Q: The target is the cell wall assembly/cell proliferation coordinating protein KNR4 from Rubinisphaera brasiliensis.

Target sequence: MELLPRINEYWKSEGLELNPPATSAEIDEFATRHGLALPEDFRAFYEYCDGSVGMDEALNEFWPLSEIDTVPAKLSDFCGIPDYSAISRHLPDARNYFVFADHSIWACVYAIRLTQDGNAGNPVIVINNGRSYDTVADSFTGFWNKYLAMSGEIFL

Starting nanobody, numbered sequentially along the chain: QVQLQESGGGLVQAGSSLRLACAATGSISNIEAMGWYRQAPGKQRGMVAIISSKGRSVYADSVKGRFTISRDNAKNTVYLQMNSLKPEDTATYYCHAGVRIGPNSPGRYDHYWGQGTQVTVSS

The two are predicted to dock like this:
């Protein structure tokens, strides 16, 4: 079974609904606004659905494109706990990492690397503090395969 | 607009149990989840357990099987039952509440914190 239908089947089993697909125009506007060459797997996901409706059973929430932005844009003014505000000093190329999901109400966030040329890879990282990060997967597809294999419990 | 008050901390021997409570007051109708974080000296504050408004709960790996989070909606209070305590559990425990800013605001929360309650586990 292809990946996107597997995510949908998993979410259905959790009682979690998909947002309607993002339009091609919305995806193109996102890419143009940020100057990006989107990898095909990222685009295909948002063409399939614009994130989740609410949280899954592991308390992950997957954001619509309208809420996705860079690590500095999302995290530099976050003075809560975790205190994310210093993360840009400890994450090389922080402006190329885009936050697309949170776990347990920002106990951690997930971000994917997206760039202008698409040639340097698109790793997914997890951030749960202002001083360090961990690589979760080497691609958006890798992230989703790990998510399904672990029943949503990727990083605690 | 949300006030959180922790209680139930203390000094106990390893292997003992404690029960923490966190009472929420104020504008509590839109609380999406509540939970517990802890911070040991020299460490950053880390998630311990979270319970959502729908009753779903998650735990840090280090406490699974030993700690149980629960909610009493009538009292707007969340509990952390901590069993089989270890010296490594020594920390200040903070209650957290996430309030969804608007009814359709994915990923957008106001965050509220208690003042903390100390748990010390001696060997």
């Amino acid at each position: 079974m292809e990946l996107l239908p597997r995510i949908n089947e998993y979410w259905k089993s959790e009682g979690l609904e998909l947002n309607p697909p993002a339009t091609s125009a919305e995806i193109d506007e996102f890419a143009t606004r940020h100057g990006l060459a989107l990898p095909e797997d990222f685009r295909a996901f948002y063409e399939y659905c614009d994130g989740s409706v609410g949280m899954d059973e592991a308390l992950n929430e997957f954001w619509p494109l309208s809420e996705i932005d860079t690590v500095p844009a999302k995290l530099s003014d976050f003075c809560g706990i975790p205190d994310y505000s210093a993360i840009s000093r400890h994450l090389p190329d922080a402006r190329n990492y885009f936050v697309f999901a949170d776990h347990s109400i920002w106990a951690c966030v997930y971000a994917i690397r997206l760039t202008q040329d698409g040639n340097a890879g698109n790793p997914v990282i997890v951030i749960n503090n202002g001083r360090s990060y961990d690589t979760v997967a080497d691609s958006f597809t890798g992230f989703w395969n790990k998510y399904l294999a672990m029943s949503g419990e990727i990083f605690l | 607009q949300v006030q959180l008050q922790e209680s139930g901390g203390g000094l106990v021997q390893a292997g003992s149990s404690l029960r923490l409570a966190c009472a929420a007051t104020g504008s509590i109708s839109n609380i999406e989840a509540m939970g517990w974080y802890r911070q040991a000296p020299g460490k950053q504050r880390g998630m311990v357990a979270i319970i959502s408004s729908k009753g779903r709960s998650v735990y840090a790996d280090s406490v699974k099987g030993r700690f149980t989070i629960s909610r009493d909606n009538a009292k707007n209070t969340v509990y952390l039952q901590m069993n089989s305590l270890k010296p490594e559990d020594t920390a200040t425990y903070y209650c957290h509440a996430g309030v969804r800013i608007g009814p359709n605001s994915p990923g957008r929360y106001d965050h509220y914190w208690g003042q903390g309650t100390q748990v010390t586990v001696s060997s």

A: All structures and binding effects here come from computation rather than measurement.

Q: What does R56Q/V58M do in the nanobody's CDR2?

A: It gives a predicted loss. Arg56 forms a salt bridge with target Glu57 and hydrogen bonds to the target backbone at Glu14 and Met55, whereas neutral Gln56 only rests against Glu57 and Leu59. Met58 keeps valine's contacts with target Ala58 and Leu59. Either mutation could be responsible, and the starting design remains the parent.

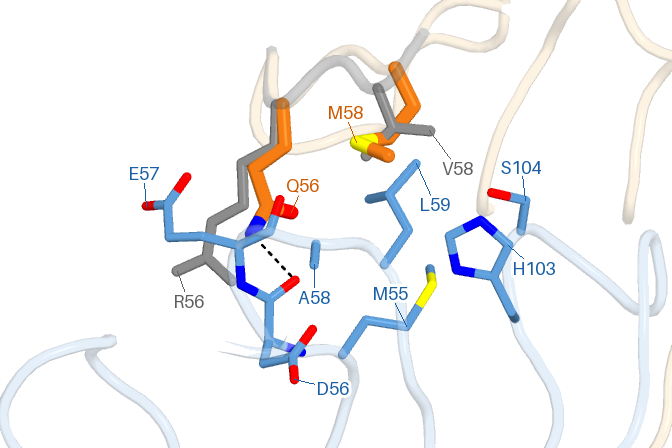
R56Q/V58M near target Met55, Glu57, Ala58 and Leu59, with old side chains gray, new ones orange and target residues blue. Here and below, any dashes link polar atoms that lie close in one sampled model; the text counts only contacts that most of the models share.

Q: And V58T alone?

A: This variant is predicted to bind more weakly. Threonine resembles valine in shape but replaces a methyl with a hydroxyl. Here it keeps the contact with target Leu59, loses Ala58 and gains no hydrogen bond, which may leave its polar group uncompensated.

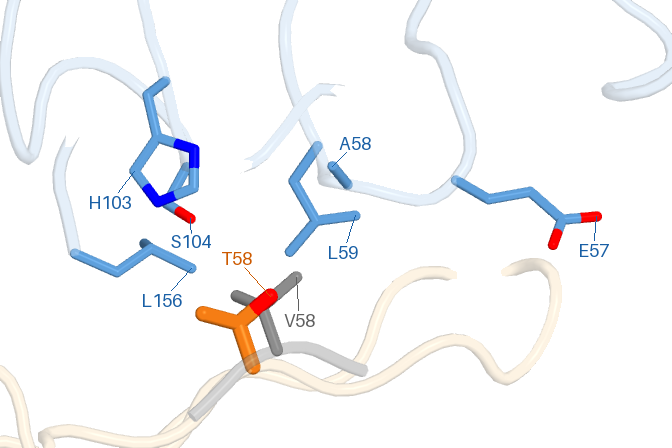
V58T beside target Ala58 and Leu59.

Q: What about R108P, in CDR3?

A: The predicted loss is large. Arg108 lies against target Glu67 and forms a salt bridge with it. Proline lacks the charge and constrains the backbone, but no reliable bound structure emerges to show the consequences.

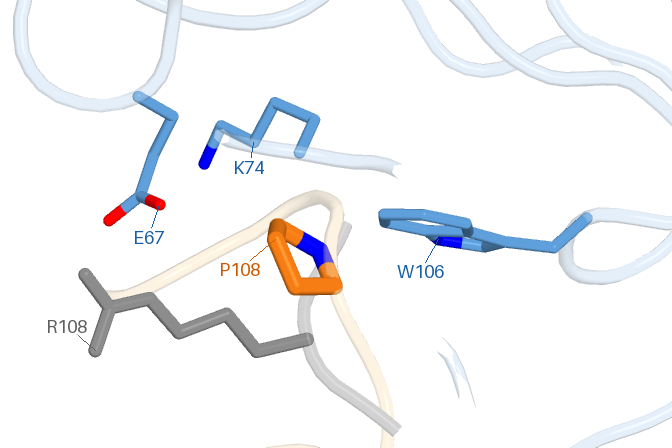
R108P with target Glu67, Lys74 and Trp106.

Q: How does G107F, next door, fare?

A: It is a poorer predicted binder. The backbone of Gly107 hydrogen bonds to target Glu61 and Trp106. Such a close approach may leave no room for a phenyl ring, though the variant's placement is too uncertain to tell.

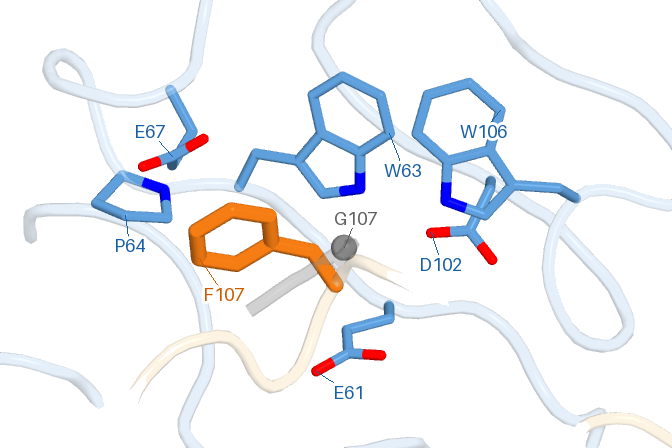
G107F among target Glu61, Pro64 and Trp106.

Q: What happens with R100K/Y109F, both in CDR3?

A: The pair is predicted to bind worse. In the parent, target Glu61 takes a salt bridge from Arg100 and a hydrogen bond from Tyr109. Lys100 stays positive but makes no lasting contact. Phe109, lacking the hydroxyl, loses the hydrogen bond and its packing on target Trp106, keeping only Ile105. Losing both partners of Glu61 is a plausible cause, though their shares cannot be separated.

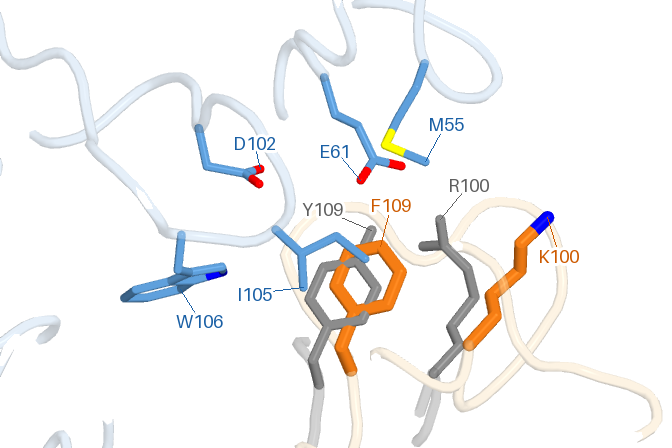
R100K/Y109F with target Glu61, Ile105 and Trp106.

Q: And G102N/H111P, in the same loop?

A: This variant is predicted to bind far more weakly, and its position on the target is uncertain. Gly102 has no stable target contact, while His111 sits against target Phe78, Ile105 and Trp106. Proline would remove that flat ring, and either mutation could distort the loop.

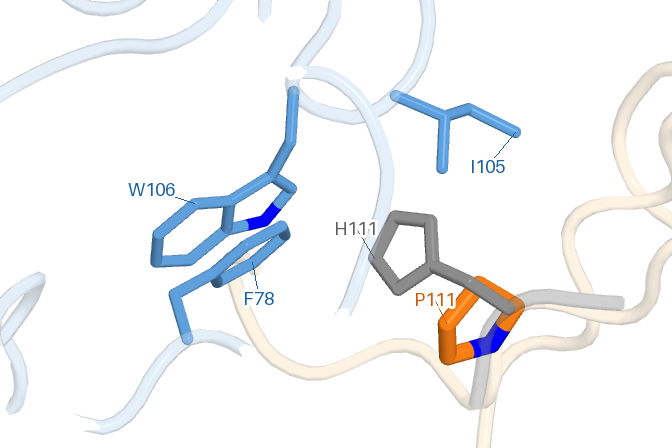
H111P facing target Phe78, Ile105 and Trp106.

Q: What does I50L/R100M do?

A: It brings a large predicted loss, with no dependable model of the complex. Ile50, in CDR2, packs against target Leu59 and Ser104, and leucine's different branching may fit less well. Methionine cannot replace Arg100's salt bridge to target Glu61. Either or both could matter.

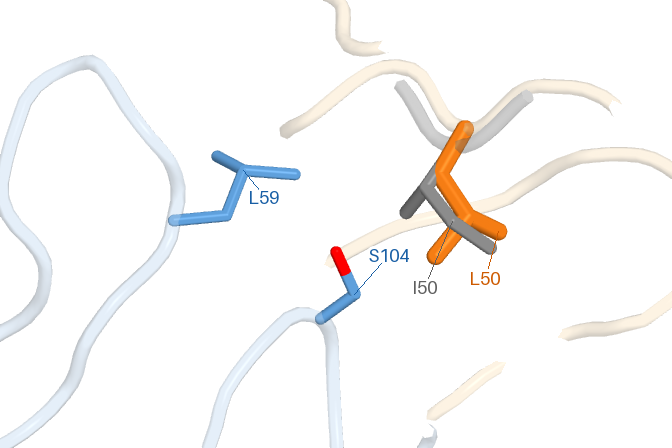
I50L next to target Leu59 and Ser104.

Q: What if position 58 takes an aromatic ring, with V58Y?

A: The variant is predicted to bind worse. Tyr58 keeps target Leu59 and reaches His103, Glu153 and Leu156, but gives up valine's contact with Ala58. Touching more residues does not guarantee a better fit, and the contacts alone do not explain this result.

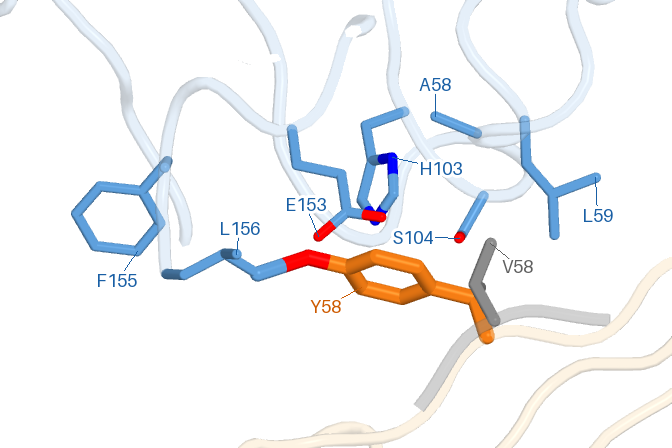
V58Y among target Ala58, Leu59, His103, Glu153 and Leu156.

Q: How about G98S, in CDR3?

A: It is a much poorer predicted binder. Gly98 only grazes target Ile105, and the serine variant cannot be placed with confidence. Even a small side chain may crowd this spot, or the loop may need backbone angles that suit glycine.

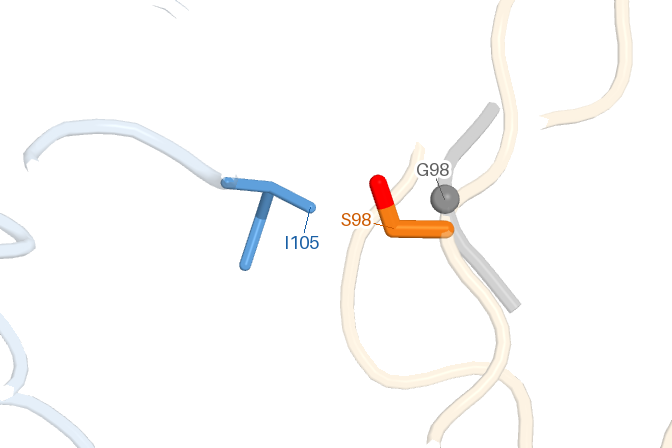
G98S near target Ile105.

Q: And R100Q by itself?

A: That gives a predicted loss, without a trustworthy bound structure. Glutamine can hydrogen bond but has no charge to pair with target Glu61. As a lone mutation, it supports the inference that Arg100's salt bridge matters.

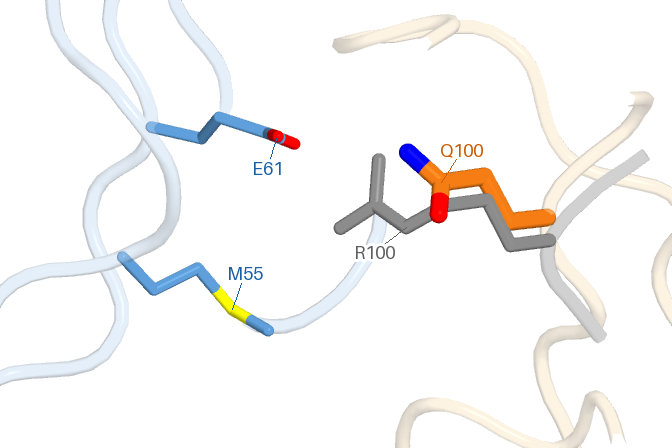
R100Q with target Met55 and Glu61.

Q: What does G98N do?

A: It is predicted to bind much worse, and again the binding arrangement is unresolved. Asparagine adds bulk where glycine just brushes target Ile105. Together with the serine variant, this suggests little tolerance for a side chain here.

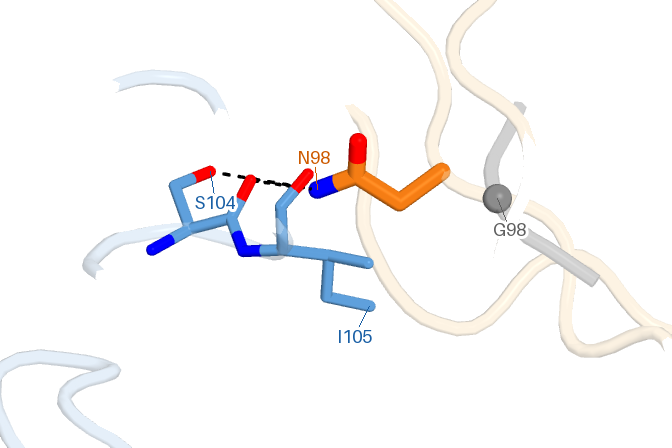
G98N near target Ser104 and Ile105.

Q: What about P106S, in CDR3?

A: This variant is predicted to bind more tightly and becomes the parent. Pro106 rests on target Pro64, whereas Ser106 meets Glu67. The nanobody's Ser105 gains hydrogen bonds to the target backbone at Ser52 and Gly54, and its Tyr109 now packs against target Glu61. Removing the rigid proline may let the loop settle more favorably.

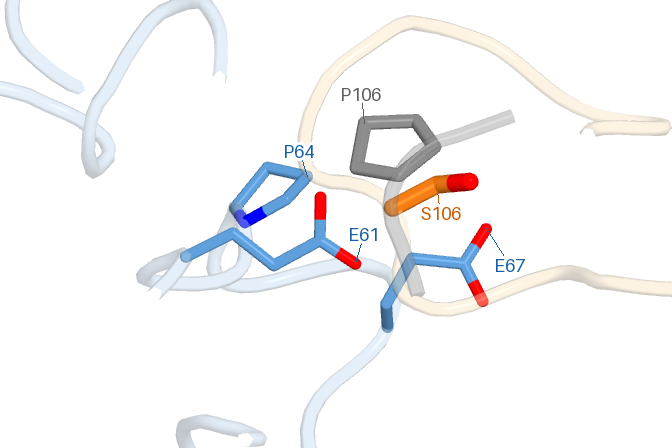
P106S with target Glu61, Pro64 and Glu67.

Q: How does R56G fare on that parent?

A: It yields a large predicted gain and is carried forward. Arg56's packing and salt bridge with target Glu57 disappear, and Gly56 only skims Glu57 and Leu59. The nanobody's Ser52 gains contact with target Leu59, while its Tyr37 and Met47 leave target Ala107 and its Ser106 leaves Glu67. These contacts do not readily explain the gain. Perhaps glycine lets CDR2 adopt a shape that neither arginine nor glutamine favors.

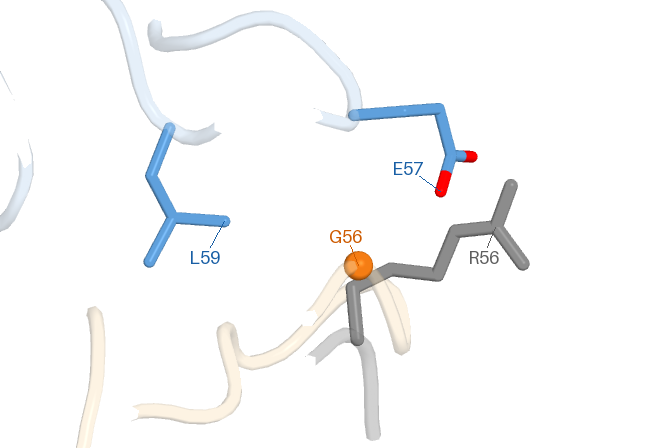
R56G beside target Glu57 and Leu59.

Q: And another glycine, R108G?

A: It is predicted to bind far worse. Arg108 pairs with target Glu67, despite the like charge of target Lys74 nearby, while Gly108 only brushes Trp106. The nanobody's Gly107 and Tyr109 lose hydrogen bonds to target Trp106 and Glu61, respectively, and its His111 leaves Phe78. Its Asn104 and Ser105 find new contacts at target Pro64 and Glu61, apparently too little to compensate. Arg108 seems to help hold the whole loop in place.

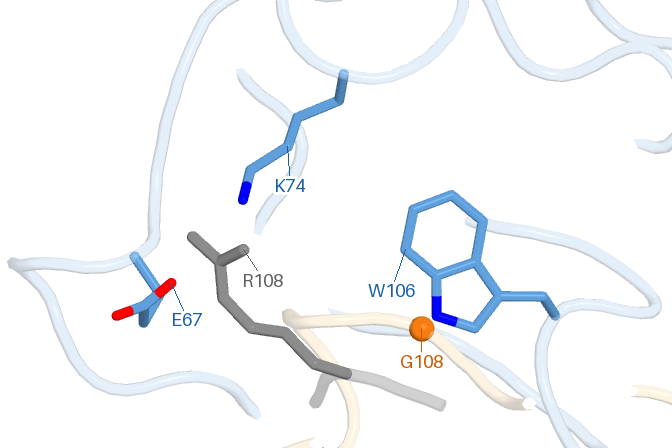
R108G with target Glu67, Lys74 and Trp106.

Q: What does R108P do on the current parent?

A: The predicted loss is again large. Pro108 still touches target Glu67 but forms no salt bridge, and neighboring Gly107 loses its backbone hydrogen bond to target Trp106. Packing alone seems insufficient at this position.

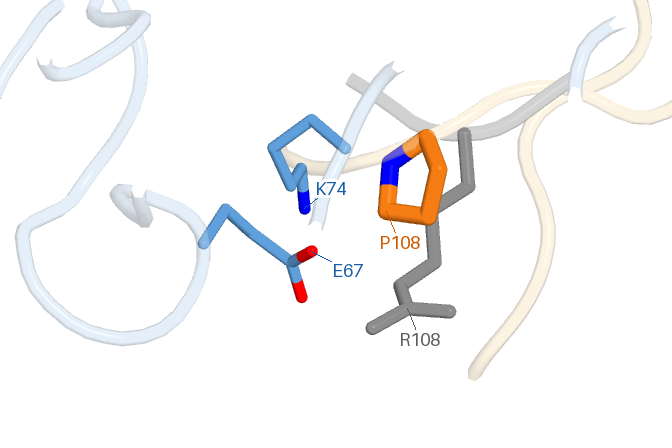
R108P near target Glu67 and Lys74.

Q: What about V58T/H111F?

A: This is a better predicted binder, and it becomes the parent. Thr58 keeps valine's contacts with target Ala58 and Leu59, adds His103 and hydrogen bonds to Ser104. Phe111 keeps histidine's contacts with target Phe78 and Ile105 and adds Trp106, a hydrophobic patch suited to a nonpolar ring. V58T alone was a predicted loss on the starting design, where its hydroxyl had no target partner. Its setting may now be better, or Phe111 may supply the gain.

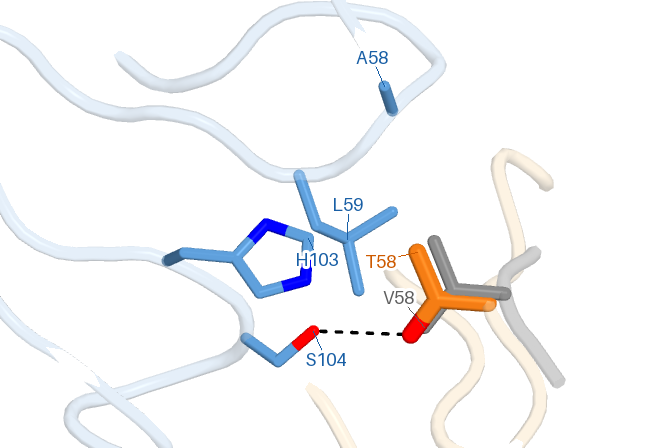
V58T among target Ala58, Leu59, His103 and Ser104.

Q: And R108K/F111H?

A: The variant is predicted to bind more weakly, so the parent stays. Lys108 keeps the salt bridge with target Glu67 but loses arginine's packing against it. His111 touches only target Ile105, losing Phe78 and Trp106. This fits a preference for arginine and phenylalanine without isolating either.

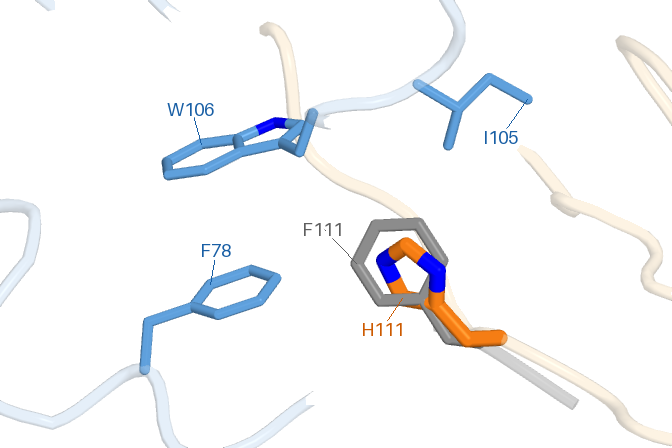
F111H facing target Phe78, Ile105 and Trp106.

Q: Which design is best overall?

A: The one carrying R56G/V58T/P106S/H111F, which is predicted to bind far better than the start and has a confidently modelled interface.

Final sequence: QVQLQESGGGLVQAGSSLRLACAATGSISNIEAMGWYRQAPGKQRGMVAIISSKGGSTYADSVKGRFTISRDNAKNTVYLQMNSLKPEDTATYYCHAGVRIGPNSSGRYDFYWGQGTQVTVSS

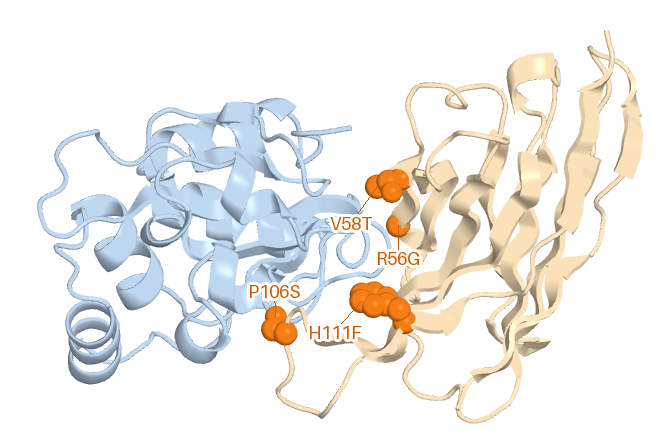
The final complex, with the target pale blue, the nanobody pale orange and the side chains that differ from the start as orange spheres.

Q: What does this target want from a binder?

A: The predictions favor a CDR3 that pairs with the target's glutamates and covers its hydrophobic patch. Arg108 answers target Glu67, while Arg100 and the hydroxyl of Tyr109 answer Glu61. The rings of Tyr109 and Phe111 cover target Ile105 and Trp106, with Phe111 also reaching Phe78. Glycine is favored at nanobody positions 98 and 107, and serine over proline at 106.

In CDR2, the predictions favor glycine at 56, even at the cost of a salt bridge, with Ile50 and a compact residue at 58 against target Leu59. Threonine appears in the best design, where its hydroxyl reaches target Ser104. The nanobody's Ala33 and His96 on target Ile105, and its framework Tyr37, Arg45 and Trp113 on target Ile81, also contribute contacts but are untested.

The predictions disfavor removing the charge at nanobody positions 100 or 108, adding side chains at 98 or 107, and tyrosine at 58. Lysine at 100 or 108 and proline at 111 also look unpromising, though each appears only alongside another mutation.